# A nanobody against a polymerase nucleotidyl transferase domain

The starting design is a nanobody (VHH) that sits against a helical face of its target, a polymerase nucleotidyl transferase domain-containing protein.

Target sequence: MNKKTTDVINRLATVIAKKYRPEKIILFGSYAYGKPDEESDIDLLIVKETNRPFFERLYEVRRIASDVRRGYPFEPVVMTPRELKERLKISDQFFEDVLTRGKVLYAR

Starting nanobody: QVQLQESGGGLVQAGGSLRLSCAGSGRTSGISDMAWFRQAPGKEREFVSSITFDSDYTVYRDSVKGRFTIARDNAANAVYLQMNSLKPEDTAVYYCAAQVRPDFLVYWGQGTQVTVSS

In silico complex, binder last:
């Protein structure tokens, strides 16, 4: 992964941590454990305590990230700790992969 | 496992109106939320509006509030977006999205072009 892409990912994590104040940010997908290309999404799992509806969380994160992502496709997934825990209880392969193979960019 | 098909896009003059529809097919019983996003050339995909099926709670981006209305079609697993007072800045490909519980999968449609001429 080149320096430009690493800088964008780190800036995304920093601005989201600062403005959205999540519990955790995890990089997953191609940029964490795959072979990314020019069309690959930056995939972040964002864990945030909130009672807001799903697409409203997505809207807020995309708004915060808009000036920083520099044209990179950006696909956040925003879950509460409870929602994530419930997926792990049923051994959801996607979330297990994210937590075992993903790169933690931020945790508080 | 859910397929979304948008319709209703087209060319319209500024100040005009369009109504977009998004119909779901496949395993639609688990859809909990639907939303509209849009993407103009050279720009990021941005949120437009959403509706939560259980509560009919709606959210709009600030720039469309008062001009756009999202509503659920009770007879179908579908939503529409009524777009009034259209501006050239609203020109984009509009995408429908659905979240399906309990697995939190998000499904996207193929998009429909909306072009607003001045």
């Amino acid at each position: 992964m080149n320096k430009k892409t690493t800088d964008v990912i780190n800036r995304l994590a920093t601005v989201i941590a600062k403005k959205y104040r999540p519990e955790k940010i995890i990089l997953f997908g191609s940029y964490a454990y795959g072979k990314p290309d020019e069309e690959s999404d930056i995939d972040l799992l964002i864990v945030k305590e909130t009672n807001r509806p799903f697409f409203e969380r997505l809207y807020e994160v995309r708004r915060i990230a808009s000036d920083v992502r520099r044209g990179y496709p950006f696909e956040p997934v925003v879950m509460t700790p409870r929602e994530l825990k419930e997926r792990l209880k049923i051994s959801d392969q996607f979330f297990e992969d994210v937590l075992t193979r993903g790169k933690v960019l931020y945790a508080r | 496992q859910v397929q979304l098909q948008e319709s209703g896009g087209g060319l319209v003059q500024a100040g005009g109106s369009l109504r977009l529809s998004c119909a779901g097919s496949g395993r639609t019983s688990g859809i909990s939320d639907m939303a509209w996003f849009r993407q103009a050339p050279g720009k990021e995909r941005e949120f437009v509006s959403s509706i939560t099926f259980d509560s009919d709670y709606t959210v709009y981006r600030d720039s469309v509030k008062g001009r756009f209305t999202i509503a659920r079609d009770n007879a179908a697993n579908a939503v529409y977006l009524q777009m009034n007072s259209l501006k050239p800045e609203d020109t984009a490909v509009y995408y429908c999205a659905a979240q399906v519980r309990p697995d939190f999968l998000v499904y996207w449609g193929q998009g429909t072009q909306v072009t607003v001429s001045s």

Residues are numbered sequentially along each chain, not by an antibody scheme. All structures and outcomes here are computed, and none has been measured.

The target's Phe55 is surrounded by the nanobody's Asp33, Ala35, Phe37, Ser50, Ala97, Gln99 and Val106. CDR2 lies over the target's Arg52, Pro53 and Glu56, while CDR3 covers Phe54 and reaches Met79, Glu83 and Arg87. From the framework, Phe47 rests on the target's Tyr59 and Glu44 forms a salt bridge with its Arg69. Each trial alters the working design, meaning the best one so far, and is compared with it.

## The Phe54–Phe55 patch and its rim

What does Q99V, in CDR3, do? Predicted affinity stays about the same, and Gln99 is retained. Glutamine and valine both pack on the target's Phe54 and Phe55. Valine is more hydrophobic but shorter, so what it gains in chemistry it may give up in reach.

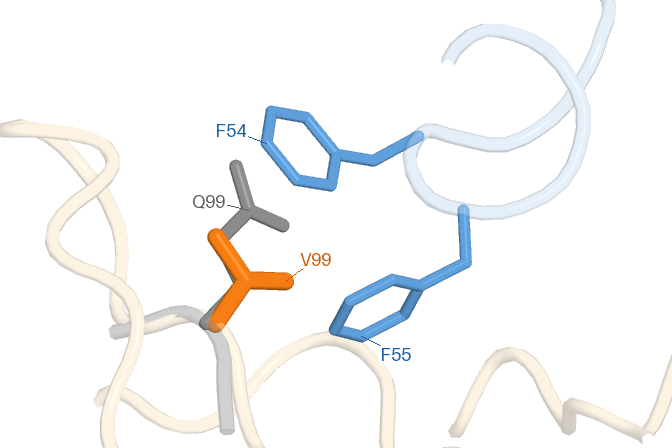
Q99V beside the target's Phe54 and Phe55, with the old side chain in gray, the new one in orange and target residues in blue. Each close-up shows one of several predicted models, with close polar atoms joined by dashes; a bond that most other predictions lack is treated as absent in the text.

How does D33H, in CDR1, compare? It ranks worse and is dropped. Asp33 lies against the target's Phe55, but the histidine variant has no reliable pose from which to read new contacts. A bulkier ring, or the loss of the negative charge, may suit this spot poorly.

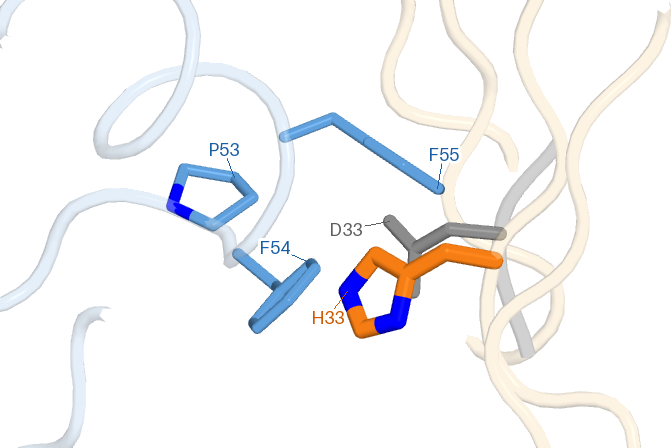
D33H with the target's Pro53, Phe54 and Phe55.

What happens with A35I, also in CDR1? Computed binding goes down, so alanine stays. Its methyl group packs on the target's Phe55, whereas the isoleucine variant cannot be placed with confidence. A plausible reading is that the larger, branched side chain takes up room the target's ring needs.

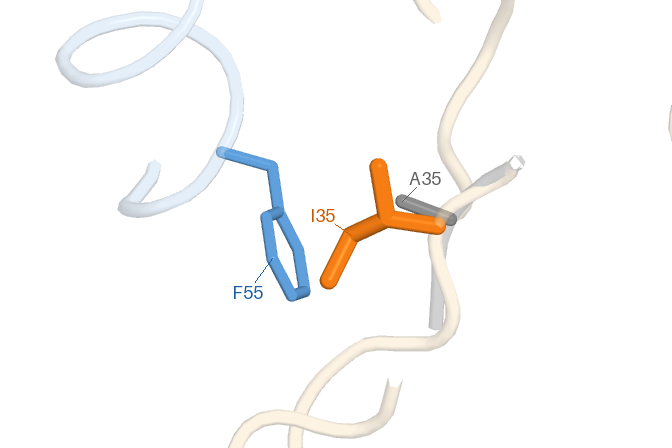
A35I near the target's Phe55, with the variant laid onto the earlier design's pose.

Where does V59H, in CDR2, leave the design? Predicted affinity is lower, and the mutation is set aside. Val59 packs against the target's Glu56. Histidine could in principle hydrogen-bond to a glutamate, but the modelled complex is too uncertain to show this. The compact valine may simply fit better.

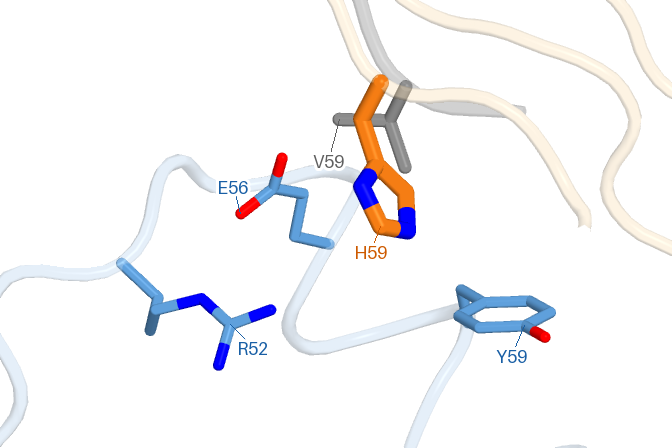
V59H with the target's Arg52, Glu56 and Tyr59.

What is the effect of Q99L? The modelled interface improves, and Leu99 enters the working design. Like glutamine, leucine packs on the target's Phe54 and Phe55, so the partners are unchanged. It probably combines what the earlier residues offered separately: a nonpolar surface like valine's and a reach closer to glutamine's.

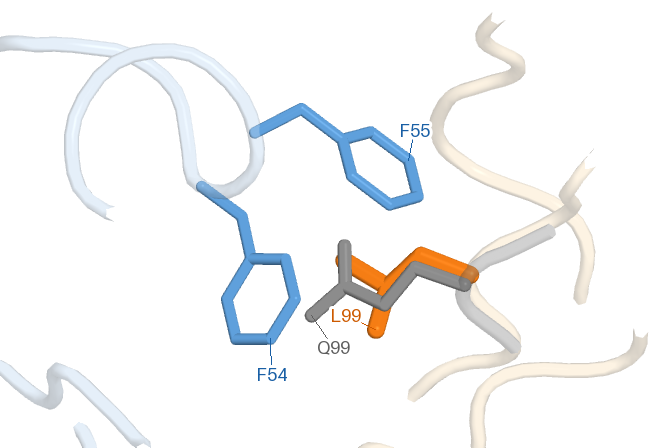
Q99L against the target's Phe54 and Phe55.

## CDR3 and CDR2 contacts

How does D103S, in CDR3, fare? Predicted affinity increases, and Ser103 is carried forward. Asp103 forms a salt bridge with the target's Arg87, which serine only grazes, so the contacts do not explain the gain. An exposed salt bridge can be worth little because water competes for both charges, and serine may let the loop settle more comfortably.

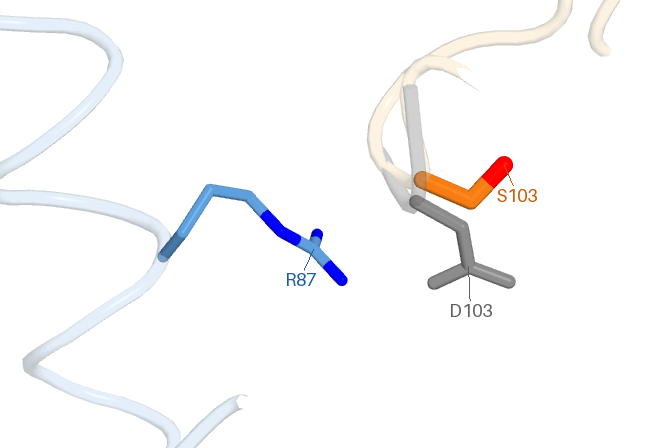
D103S beside the target's Arg87.

What follows from Y57F, in CDR2? Computed binding goes down sharply, and tyrosine is kept. Tyr57 packs on the target's Pro53 and hydrogen-bonds to its Arg52. Phenylalanine packs on both residues but makes no hydrogen bond. Since the two side chains differ only by a hydroxyl, that polar group appears to matter a great deal.

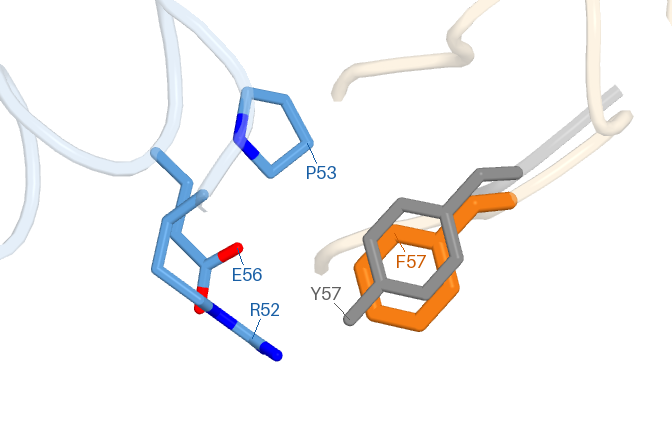
Y57F with the target's Arg52, Pro53 and Glu56.

What does L99M change? The design ranks worse, so Leu99 remains. Methionine packs on the same Phe54 and Phe55 of the target, which leaves shape and flexibility as the likely causes. Its unbranched chain has more freedom to lose on binding and may fill the space less snugly. Of the residues tried here, leucine seems the best match in both length and shape.

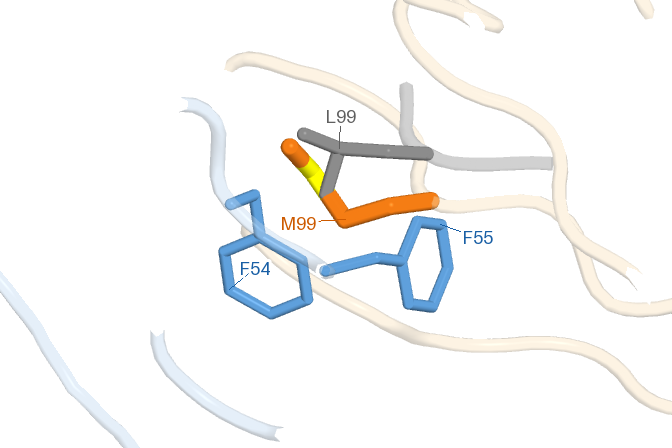
L99M against the target's Phe54 and Phe55.

## The helix start, from Pro53 to Glu56

How does the interface respond to S50I, in CDR2? Predicted affinity is far lower, and the mutation is discarded. Ser50 packs on the target's Phe55, while isoleucine touches both Phe55 and Glu56.

Contacts also shift elsewhere. The nanobody's Glu46, Thr52 and Pro102 gain packing on the target's Tyr59, Pro53 and Arg87, respectively. Meanwhile its Phe47 comes off Phe55, Arg61 comes off Tyr59, and Glu44 stops packing on Arg69. Such scattered changes suggest that the extra bulk nudges the whole nanobody into a poorer position.

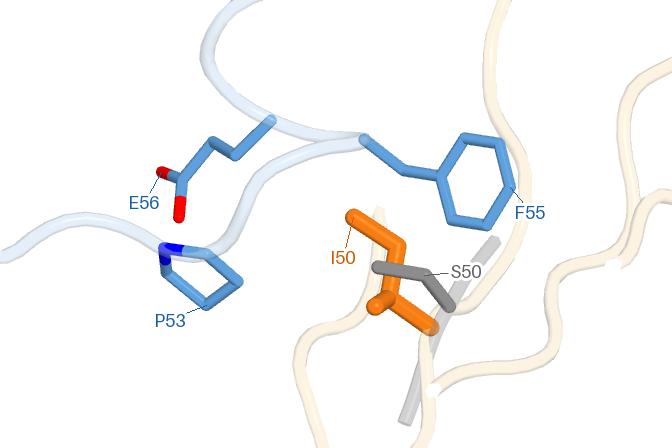
S50I with the target's Pro53, Phe55 and Glu56.

What comes of D33E? Computed binding goes up, and Glu33 joins the working design. Where aspartate only packs on the target's Phe55, glutamate packs on Pro53, Phe54 and Phe55 and hydrogen-bonds to the backbone of both phenylalanines. Nearby, the nanobody's Thr52 gains packing on Pro53, and its Tyr57 gains a hydrogen bond to Glu56.

The two phenylalanines begin a helix, where backbone NH groups typically lack partners and a negative charge is welcome. The extra methylene probably lets the carboxylate reach them. That reading also fits the earlier histidine, which has no carboxylate to offer.

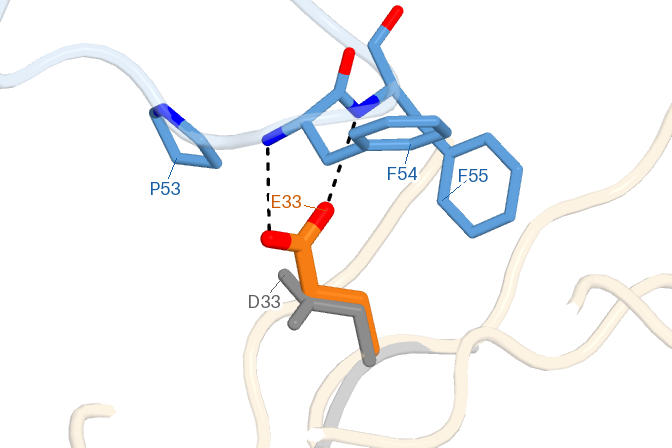
D33E beside the target's Pro53, Phe54 and Phe55.

What about T52V, in CDR2? The ranking is essentially unchanged, and Thr52 stays. Threonine and valine have nearly the same shape, and both pack on the target's Pro53. This contact seems to depend on shape, with little contribution from the hydroxyl.

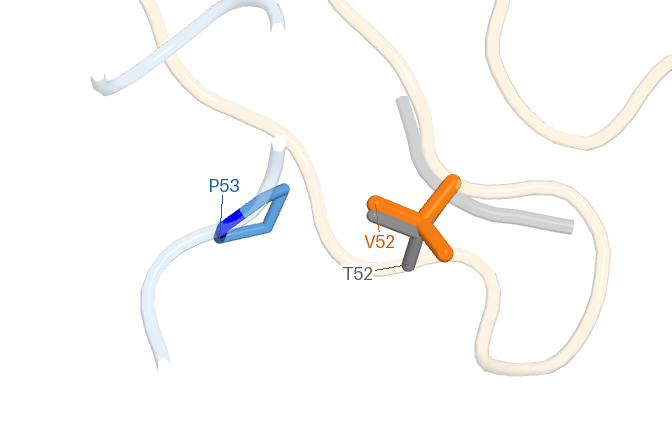
T52V next to the target's Pro53.

How does S50Y turn out? The modelled interface deteriorates markedly, so Ser50 is retained. Serine packs only on the target's Phe55, whereas tyrosine spreads over Pro53, Phe55 and Glu56 and hydrogen-bonds to Glu56. However, the nanobody's Tyr57 loses its packing on Pro53 and its own bond to Glu56, and Phe47 again leaves Phe55.

The new ring seems to win contacts by displacing its neighbours. Together with the isoleucine result, this suggests that position 50 has room only for a small residue.

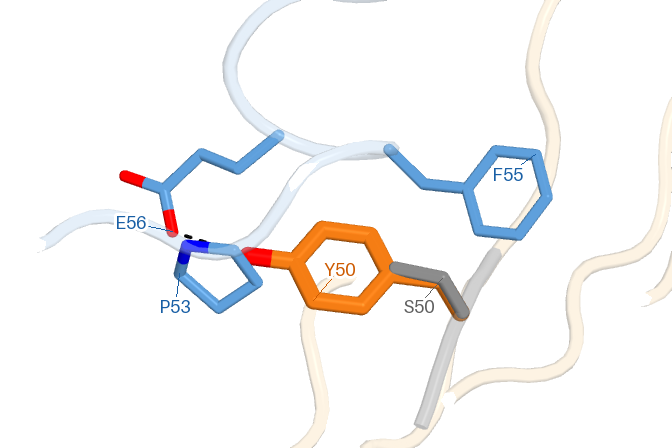
S50Y with the target's Pro53, Phe55 and Glu56.

What is the combined effect of E33I+Y57Q+V59K, across CDR1 and CDR2? Predicted affinity decreases steeply, and none of these mutations is kept. No dependable pose emerges, so only the loss of the old chemistry can be described. Isoleucine cannot make Glu33's hydrogen bonds to the target's backbone, and glutamine lacks the ring that Tyr57 lays on Pro53 and Glu56. Lysine, replacing Val59, might pair with the target's Glu56, but nothing shows that it does. The blame cannot be assigned to any one mutation.

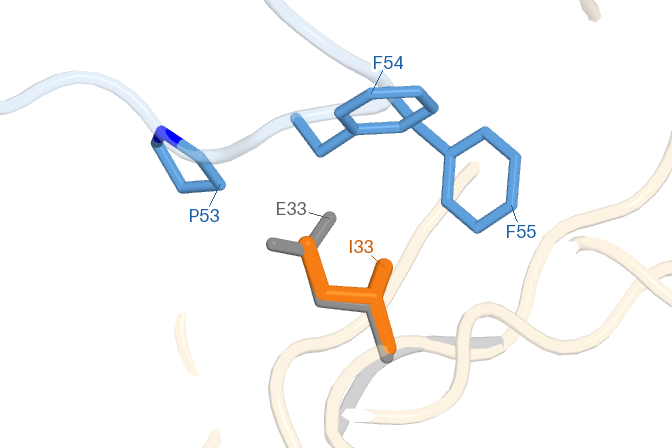
E33I near the target's Pro53, Phe54 and Phe55, with the variant laid onto the earlier design's pose.

## The CDR3 tip and the surface beside Phe54

How does M34R+P102G+F104H, in CDR1 and CDR3, perform? It ranks better and becomes the working design. Phe104 packs on the target's Phe54, Met79, Glu83 and Arg87. His104 keeps Phe54 but otherwise moves to Val77, Phe94 and Phe95. Pro102's backbone hydrogen bond to the target's Arg87 disappears, and Gly102 merely brushes Met79, Glu83 and Arg87. Position 34 hardly meets the target's Phe55, whether as methionine or arginine.

Elsewhere, the nanobody's Ser103 now packs on Arg87, and its Glu44 stops packing on Arg69. Its Arg101 loses a salt bridge with the target's Glu83, but also escapes the like charge of the target's Arg57. Glycine's flexibility may let the loop seat the histidine among aromatic residues, although no variant separates the contributions of these mutations.

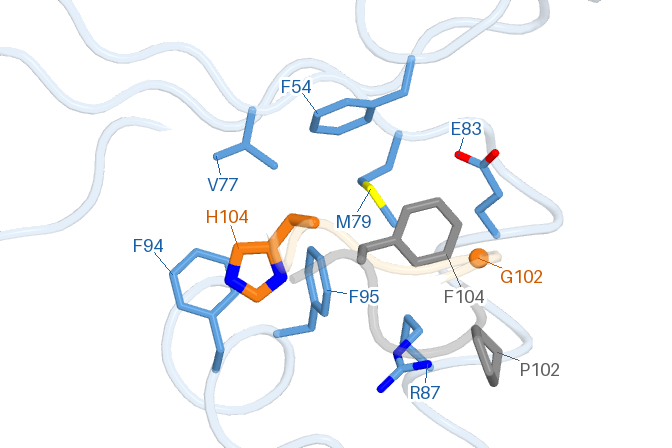
F104H and P102G with the target's Phe54, Val77, Met79, Glu83, Arg87, Phe94 and Phe95.

What does H104I do to this arrangement? Predicted affinity is lower, and His104 stays. Isoleucine keeps the packing on the target's Phe54, Val77, Phe94 and Phe95 and adds Met79, so lost partners do not account for the result. A flat ring may nest among the phenylalanines better than a branched aliphatic group, or histidine's polarity may suit a partly exposed site.

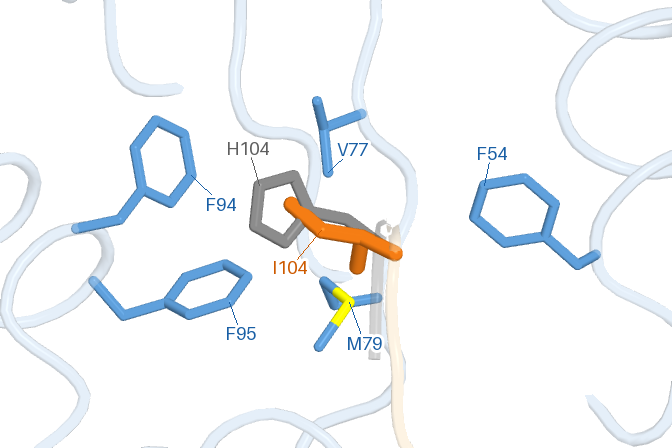
H104I among the target's Phe54, Val77, Met79, Phe94 and Phe95.

What results from E33H+G102K+H104L? Computed binding falls a long way, and the working design stands. The variant's placement is too uncertain to give contacts. It removes the carboxylate that bonds to the target's helix start, replaces the flexible Gly102 with a long, positive residue, and takes away the ring at 104. Earlier trials with histidine at 33 and an aliphatic residue at 104 make both suspect, but their shares of the loss are unknown.

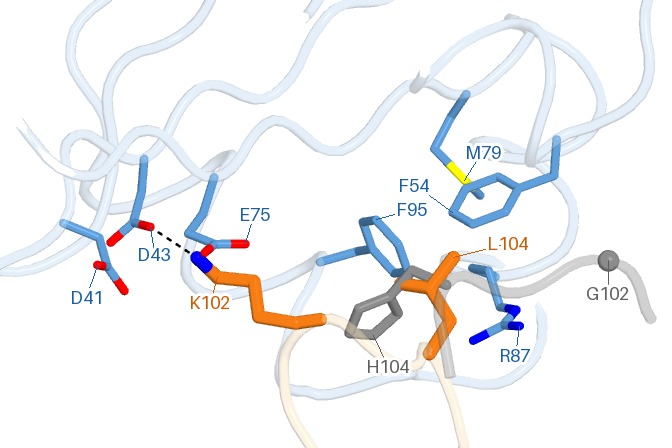
H104L and G102K with target residues including Phe54, Glu75, Met79, Arg87 and Phe95.

## What the target wants from a binder

The best design carries D33E+M34R+Q99L+P102G+D103S+F104H. It ranks far better than the start, and its interface is predicted with confidence.

Final nanobody: QVQLQESGGGLVQAGGSLRLSCAGSGRTSGISERAWFRQAPGKEREFVSSITFDSDYTVYRDSVKGRFTIARDNAANAVYLQMNSLKPEDTAVYYCAALVRGSHLVYWGQGTQVTVSS

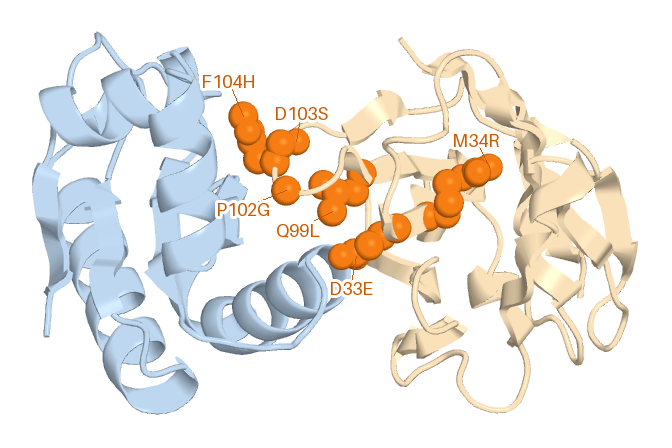
The whole final complex, with the target in pale blue, the nanobody in pale orange and the side chains that differ from the start as orange spheres.

The predictions favor a close fit around the target's Phe54 and Phe55. On the nanobody, that means leucine at 99 against both rings and small residues at 35 and 50, with Phe37, Phe47 and Val106 also packing on Phe55. They favor glutamate at 33 to meet the backbone at the helix start, and tyrosine at 57 to hydrogen-bond to the target's Arg52 and Glu56. Valine suits position 59, and either threonine or valine serves at 52.

At the CDR3 tip, the preferred combination is Gly102, Ser103 and His104, with the histidine ring against the target's Phe54, Val77, Phe94 and Phe95. Glycine and histidine are supported as a package with Arg34. The salt bridges to the target's Glu83 and Arg87 appear dispensable.

The predictions argue against bulk at 35 or 50, histidine at 33 or 59, removing the hydroxyl at 57, methionine at 99 and isoleucine at 104. Extra contacts alone are a poor guide on this target, especially when a larger side chain gains them at its neighbours' expense.